Designing a minibinder against an HslV family protein

The starting design is an 86-residue minibinder that lays its second strand alongside a strand near the C-terminus of its target, an HslV family protein.

Starting design: GNYRKILAAAIKDEDGDETYEYLLVLEDEKIEKVKKELEKEYKNYSIENLKFFAEYALEELGIEIDVGNYTKEELIELAKELAFKV

Target: MTTIAYDGQSLACDSQVTAGNVKGKMNKFRRLPGGGVMIVAGEIDLLDNAVQDFLDGEPPAVLRDQDGQERAQFVRLDRSGCFYSSDGEWNKMYPGDALGSGAPYALTCLHIGMSAKQAVKTACELDLYSSGPVKTFTQRRK

Folding the sequences together gives this model.
Amino acid sequence: MTTIAYDGQSLACDSQVTAGNVKGKMNKFRRLPGGGVMIVAGEIDLLDNAVQDFLDGEPPAVLRDQDGQERAQFVRLDRSGCFYSSDGEWNKMYPGDALGSGAPYALTCLHIGMSAKQAVKTACELDLYSSGPVKTFTQRRK
Amino acid sequence: GNYRKILAAAIKDEDGDETYEYLLVLEDEKIEKVKKELEKEYKNYSIENLKFFAEYALEELGIEIDVGNYTKEELIELAKELAFKV
């Protein structure tokens, strides 16, 4: 479970991972060549494969659990914008979008004009499956 | 236009939250001009945040340098160089 939020300038995520009855902290992101980043919601062990698929020019893999839900969803931020994976495609992620178990909290925060960082911090206070530290990736033009 | 993306800052705040700031710079922009502008920003950073940035960037590059005894001026000069290498 996770919280990922995009405000148009910054992409932010939480650091909580859950394995069975144990929770822990891990980086849910990988750096991309050229200063990009990819973040995972769901099964963190799928992130390295998703990065490699992206670098190879392949569409994002569609792996589903017994209930037909995607085992992971990926978000990337690069020079061309912010995108999320769904059904084997990269879709544009717009300012005010959020993903994960904490998305309802983050969406509300973004709606009233809070930054992606503040939206994820708020979700970490409210969502049982999201916790800090909050990691924020900001890009700006010179 | 074509942009290059550089790591301008890595900042850890009081709550332990981390911000990674990337700057999009036109490929034909003069590097020394960008470094001058970064220097103005780095002068407003604490020595602790300059150390955090340096330690993060050096680890990403696989370089073993201990910056614990660096002055703020030394950390700013290092940050200007590391921003273009990470």

Binder residues Glu18, Tyr20, Tyr22 and Leu24 make backbone hydrogen bonds along the target from Val134 to Lys142. From the binder's first strand, Tyr3 and Lys5 reach toward target Arg79, while acidic side chains around the interface meet the target's lysines and arginines. All structures and binding outcomes here are computer predictions, not measurements. Each trial makes replacements in the template, the best design so far.

Trial 1 changes binder Asn44, in the first helix, and Tyr45, in the following loop, neither in steady contact with the target. What verdict would you give N44D/Y45E? Favourable; predicted binding goes up, and this becomes the template. The new residues make no steady contact either, though contacts shift elsewhere. Added negative charge may suit this basic target surface from a distance.

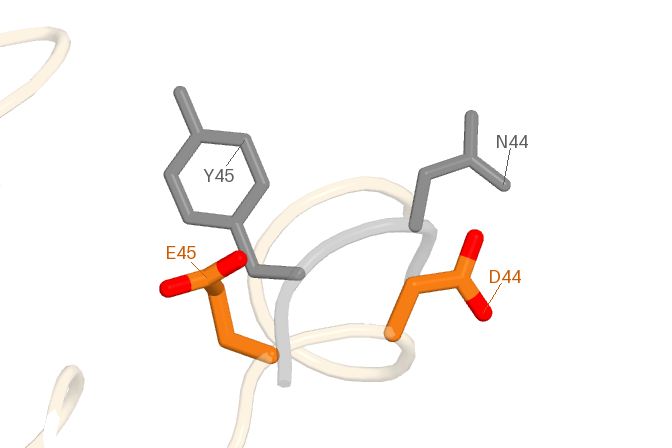
N44D/Y45E, with old side chains gray and new ones orange; target residues, blue in close-ups, are too distant to appear. In every panel, a dashed line is a polar contact in that particular model; a bond that most other predictions lack is treated as absent in the text.

In the template, binder Lys5 rests against target Gly34, while Lys40 and Ile65 lack steady partners. Does K5M/K40E/I65E weaken or strengthen the association? It strengthens the modelled association, and all three replacements are carried forward. Met5 nestles among target Gly35, Gly36, Asp78, Arg79 and Gln139, and both glutamates stay off the interface. An uncharged, flexible chain plausibly suits the neighbourhood of Arg79 better than lysine, but the more negative overall charge may also contribute.

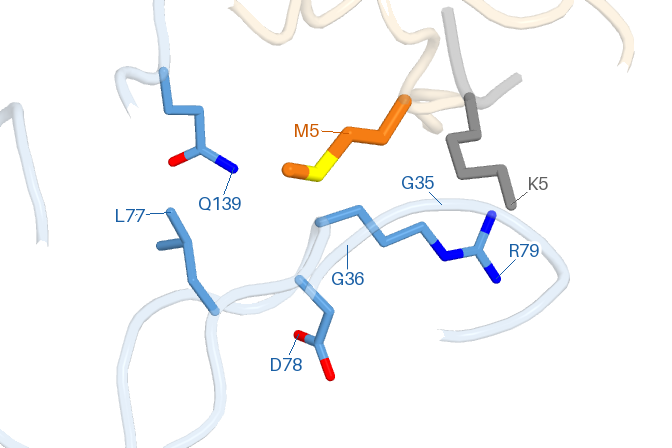
K5M, with the old binder laid onto the new pose, beside target Gly35, Gly36, Asp78, Arg79 and Gln139.

Binder Tyr3 hydrogen-bonds to target Arg79 and Arg141, Leu24 lies against both, and Val25 grazes target Lys142. Is it true that Y3F/L24Y/V25Y would impair recognition? True; predicted recognition suffers greatly. Phe3 makes neither hydrogen bond, and Tyr24 keeps its backbone pairing but leaves Arg79. The missing hydroxyl or the added bulk could be responsible.

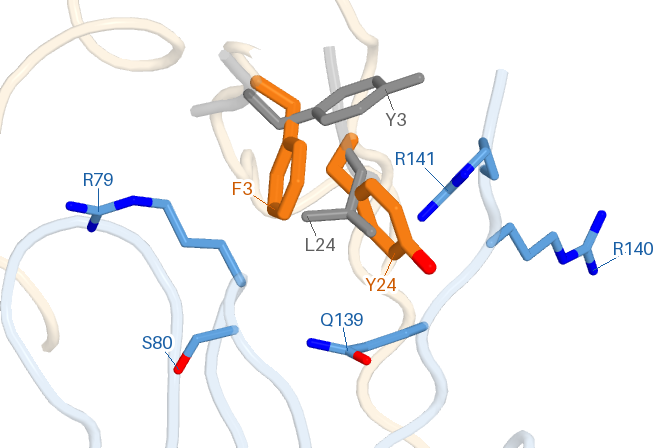
Y3F/L24Y near target Arg79, Gln139 and Arg141.

Trial 4 replaces binder Tyr3, bonded to those same arginines, and Met5, lodged between target Gly35 and Arg79. In which direction does Y3W/M5N push binding? Steeply downward, in the prediction. Trp3 leans on target Arg141 without hydrogen bonding, and Asn5 touches only target Gly34. Asparagine is probably too short and polar to fill methionine's place, though tryptophan may share the blame.

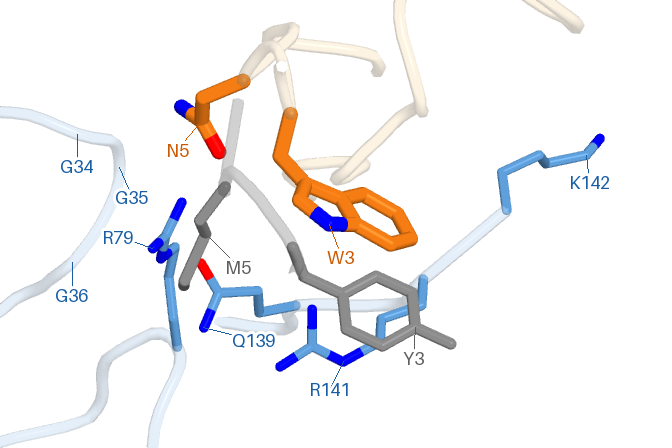
Y3W/M5N near target Gly34, Arg79 and Arg141.

Binder Tyr20 sits against target Phe29 and Phe137, and Glu41 forms a salt bridge with target Arg140. Is Y20I/E41W a stronger binder? No, it is predicted to be much weaker. Ile20 keeps the strand pairing but loses Phe29, and Trp41 finds no lasting partner. Giving up both an aromatic contact and a charge pair is the likely cost.

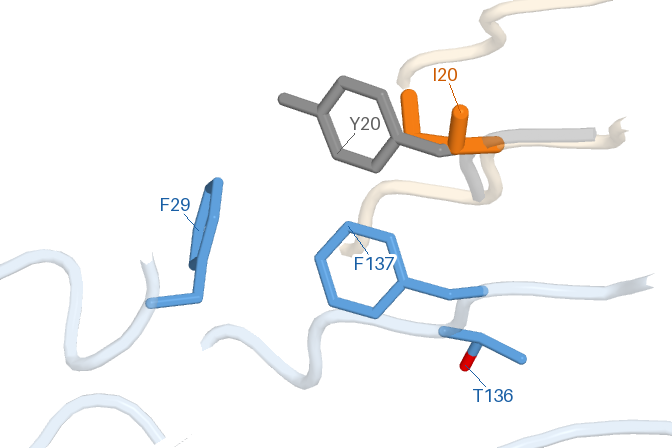
Y20I beside target Phe29, Thr136 and Phe137.

Binder Leu23 and Val34 both touch target Lys142, while Leu24 meets target Arg79, Gln139 and Arg141. Can L23Y/L24D/V34T be regarded as beneficial? No, it is highly detrimental to computed binding. Asp24 gains salt bridges to both arginines, yet its backbone bond to Lys142 disappears, and Thr34 lets go of that lysine too. Tyr23 keeps leucine's partners. New charge pairs apparently cannot make up for a loosened strand end.

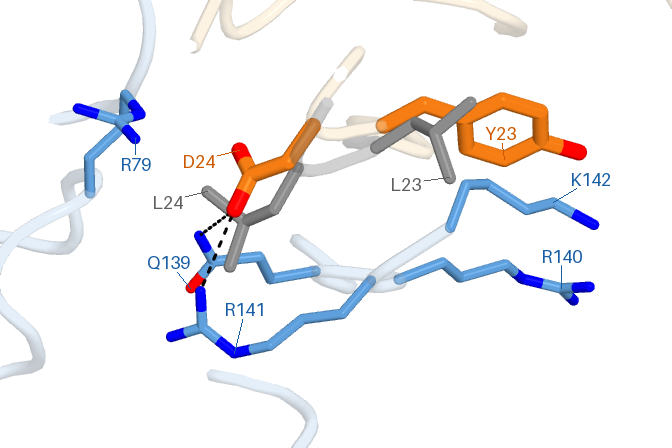
L23Y/L24D with target Arg79 and Gln139 through Lys142.

Binder Tyr22 hydrogen-bonds to the backbone of target Gly36, and Tyr56, in the second helix, brushes target Phe29 and Arg31. What is your verdict on Y22F/Y56E? Unfavourable; predicted binding falls a long way. Phe22 still rests on target Gly36 and Phe137 but has no hydroxyl to bond with, and Glu56 makes no steady contact. That hydroxyl may help position the ring, although its effect is not isolated.

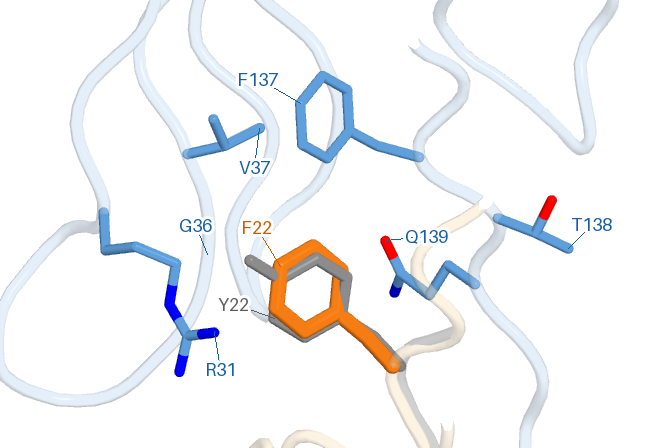
Y22F among target Arg31, Gly36, Val37 and Phe137.

Binder Val34 touches target Lys142, and Glu60 forms a salt bridge with target Arg31. Does V34A/E60M weaken or strengthen the association? It is expected to weaken it severely. Met60 stays against Arg31 without the charge pair. Ala34 no longer reaches Lys142, which also loses its bonds to binder Leu24 and Glu37. Both helices thus seem to help secure the interface.

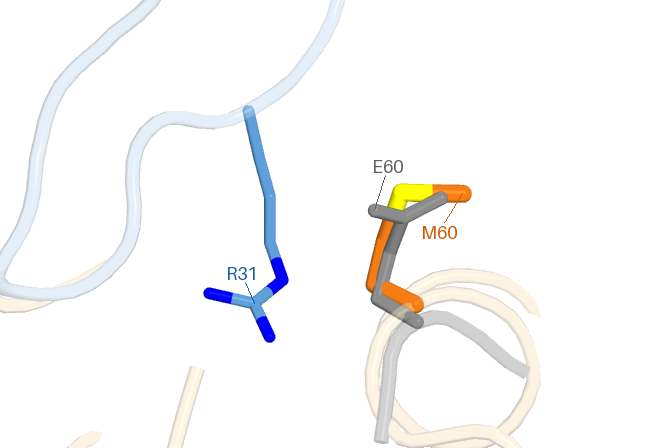
E60M beside target Arg31.

Binder Asp13 and Glu37 pair with target Lys117 and Lys142 respectively, and Leu23 lies against target Arg140 and Lys142. Would D13N/L23M/E37R impair recognition? Yes, modelled recognition is impaired. Both salt bridges go, Met23 only skims Arg140, and binder Leu24 loses its backbone pairing. Placing arginine near the target's basic tail may encourage that fraying.

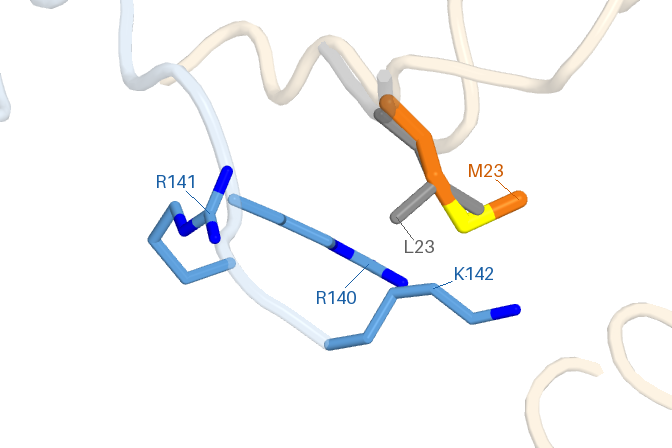
L23M near target Arg140, Arg141 and Lys142.

Trial 10 alters binder Leu23, resting on target Arg140 and Lys142, and Lys33, which holds a like charge near that lysine. Which way does L23K/K33E push binding? Predicted binding moves sharply downward. Neither new residue contacts the target steadily, and the binder's first strand sheds some contacts. Any relief of repulsion at position 33 is probably outweighed by trading leucine's packing for a positive charge.

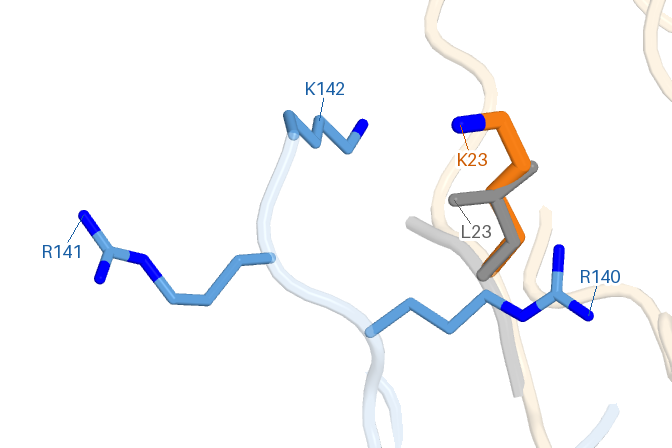
L23K with target Arg140, Arg141 and Lys142.

Binder Met5 occupies its niche beside target Arg79, Lys33 lies near target Lys142, and Glu60 pairs with target Arg31. How would you judge M5R/K33R/E60W? Very unfavourable; computed binding drops steeply. Arg5 hydrogen-bonds to target Gly35 and Gln139 but fills less of the niche, Arg33 has no steady partner, and Trp60 covers Arg31 without a salt bridge. A more positive binder may be a poorer match for this surface.

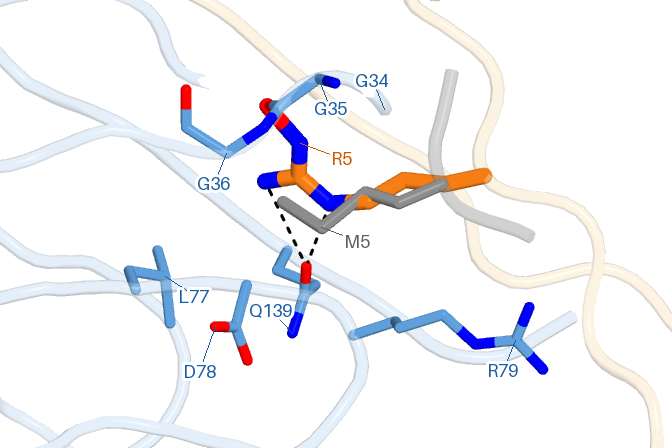
M5R among target Gly35, Asp78, Arg79 and Gln139.

Binder Tyr3 bonds to target Arg141, Met5 reaches target Gly36 within its niche, and Glu37 pairs with target Lys142. Is Y3M/M5H/E37W beneficial for engaging the target? No, the prediction is strongly detrimental. Met3 loses Arg141, His5 hydrogen-bonds to target Gln139 but leaves Gly36, and Trp37 lies against target Arg140 and Lys142. Salt bridges from binder positions 27, 37 and 41 vanish, which could explain much of the decline.

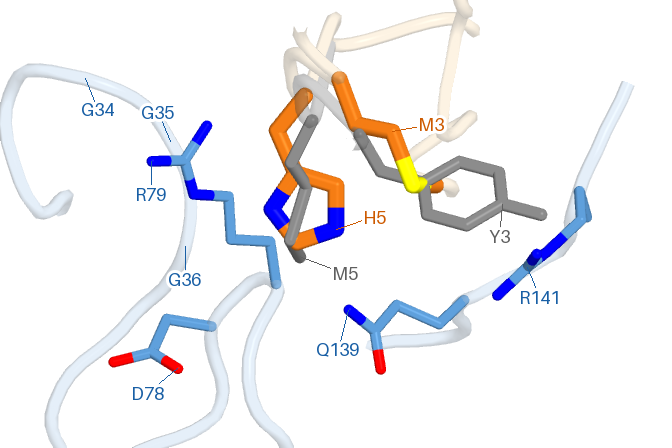
Y3M/M5H near target Gly35, Arg79, Gln139 and Arg141.

On the binder's pairing strand, Thr19 rests against target Thr136 and Glu21 lightly touches target Thr138. What verdict does T19D/E21T earn? Unfavourable; predicted binding is far lower. The variant cannot be placed reliably on the target, so its contacts are unknown. Aspartate generally suits strands less well than threonine, which offers one possible reason.

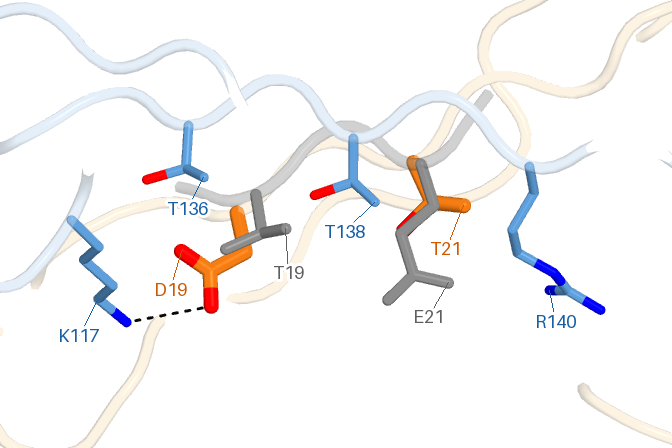
T19D/E21T with target Lys117, Thr136, Thr138 and Arg140.

Binder Met5 and Leu24 both touch target Arg79 and Gln139, and Glu18 forms a salt bridge with target Lys135. Does M5I/E18K/L24Q weaken or strengthen the association? It greatly weakens the modelled association. No dependable arrangement of the complex emerges. Lys18 might repel Lys135, and the other replacements might disturb the packing around Arg79.

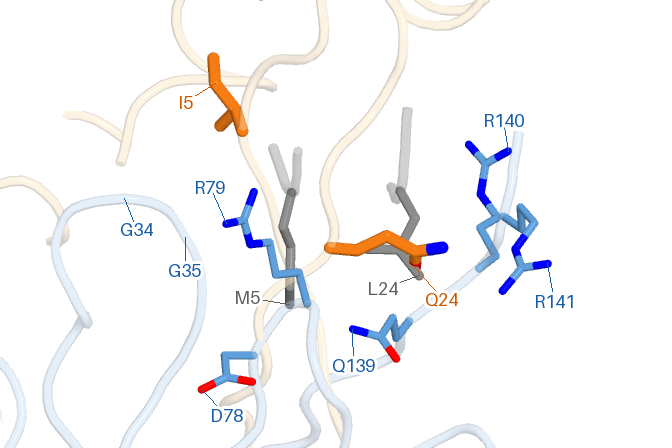
M5I/L24Q laid onto the template's pose, near target Gly35, Arg79, Gln139 and Arg141.

Trial 15 again changes binder Met5 and Leu24, beside target Arg79, along with Thr19, against target Thr136. Is it true that M5Y/T19D/L24F would impair recognition? True, and the predicted loss is large. The binding geometry is too uncertain to read. The rings may crowd the site, but Asp19 also appears in trial 13, with a similar result.

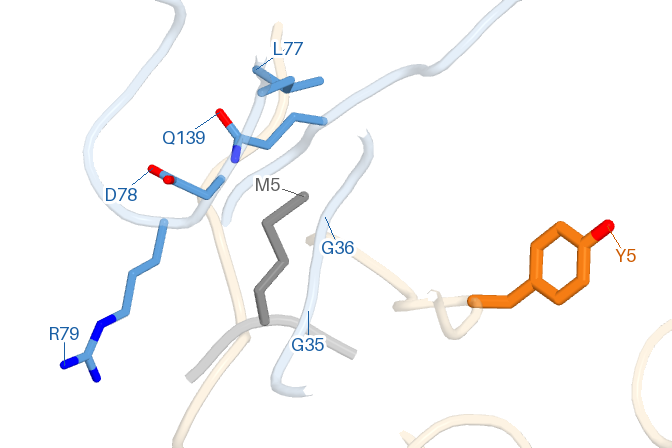
M5Y laid onto the template's pose, beside target Gly35, Gly36, Arg79 and Gln139.

Binder Met5 spans target Gly35, Gly36, Asp78, Arg79 and Gln139, whereas Glu40 has no steady partner. In which direction does M5L/E40K push binding? Far downward, as computed. Leu5 keeps all those neighbours except Gly36, Lys40 stays off the interface, and binder Tyr20 and Glu60 each give up a contact. Such modest changes hardly explain the drop; side-chain shape and overall charge may both matter.

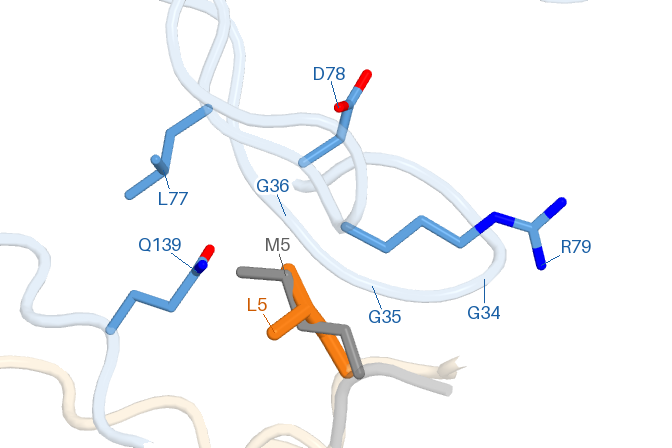
M5L among target Gly35, Gly36, Asp78, Arg79 and Gln139.

Binder Asp17 pairs with target Lys121 and hydrogen-bonds to the backbone of target Val134, while Thr19 touches target Thr136. Is D17F/T19H a stronger binder? No, it is expected to be far weaker. Its position on the target is unresolved. Phenylalanine can make neither of aspartate's polar interactions, so this end of the strand may lose an anchor, with His19 possibly adding to the harm.

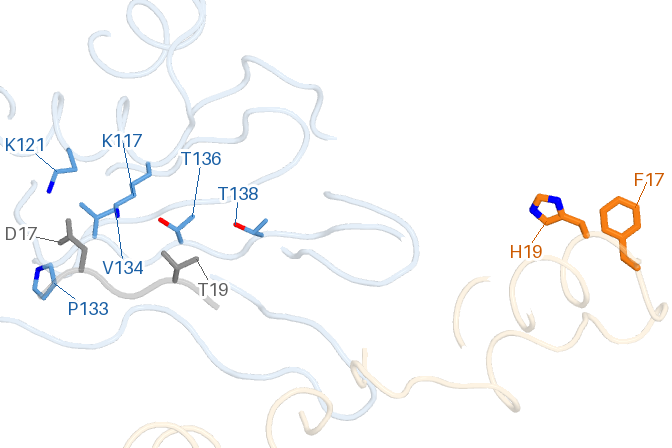
D17F/T19H laid onto the template's pose, near target Lys117, Lys121, Val134 and Thr136.

The best design overall comes from trial 2 and carries K5M/K40E/N44D/Y45E/I65E. It is predicted to bind far better than the start, with a confidently modelled interface.

Final design: GNYRMILAAAIKDEDGDETYEYLLVLEDEKIEKVKKELEEEYKDESIENLKFFAEYALEELGIEEDVGNYTKEELIELAKELAFKV

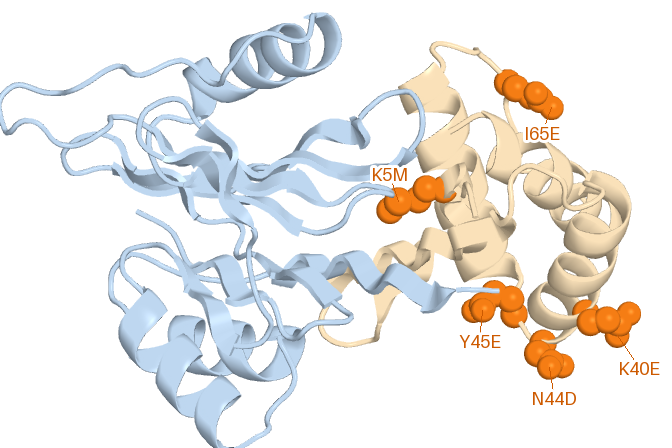
The final complex, with the target pale blue, the binder pale orange and side chains that differ from the start as orange spheres.

The predictions favour a binder whose strand pairs with the target all the way from Val134 to Lys142. Because every trial combines replacements, preferences at single positions remain inferences. On the binder's pairing strand, they point to threonine at 19, tyrosine at 20 against target Phe29 and Phe137, tyrosine at 22 bonding to target Gly36, and leucines at 23 and 24 against the long side chains of the target's tail. The neighbouring binder strand does best with hydrogen-bonding Tyr3 and flexible, nonpolar Met5.

Around this core, the predictions favour acidic binder residues: Asp13, Asp15, Asp17 and Glu18 for target Lys117, Lys121 and Lys135, and Glu27, Glu37, Glu41 and Glu60 for target Arg79, Lys142, Arg140 and Arg31 respectively. Extra negative charge away from the interface accompanies both gains. The changes to avoid are those that accompany predicted losses: adding positive charge, removing these salt bridges or the hydroxyls of Tyr3 and Tyr22, exchanging Met5, and putting aspartate or bulky rings at binder positions 19 and 24.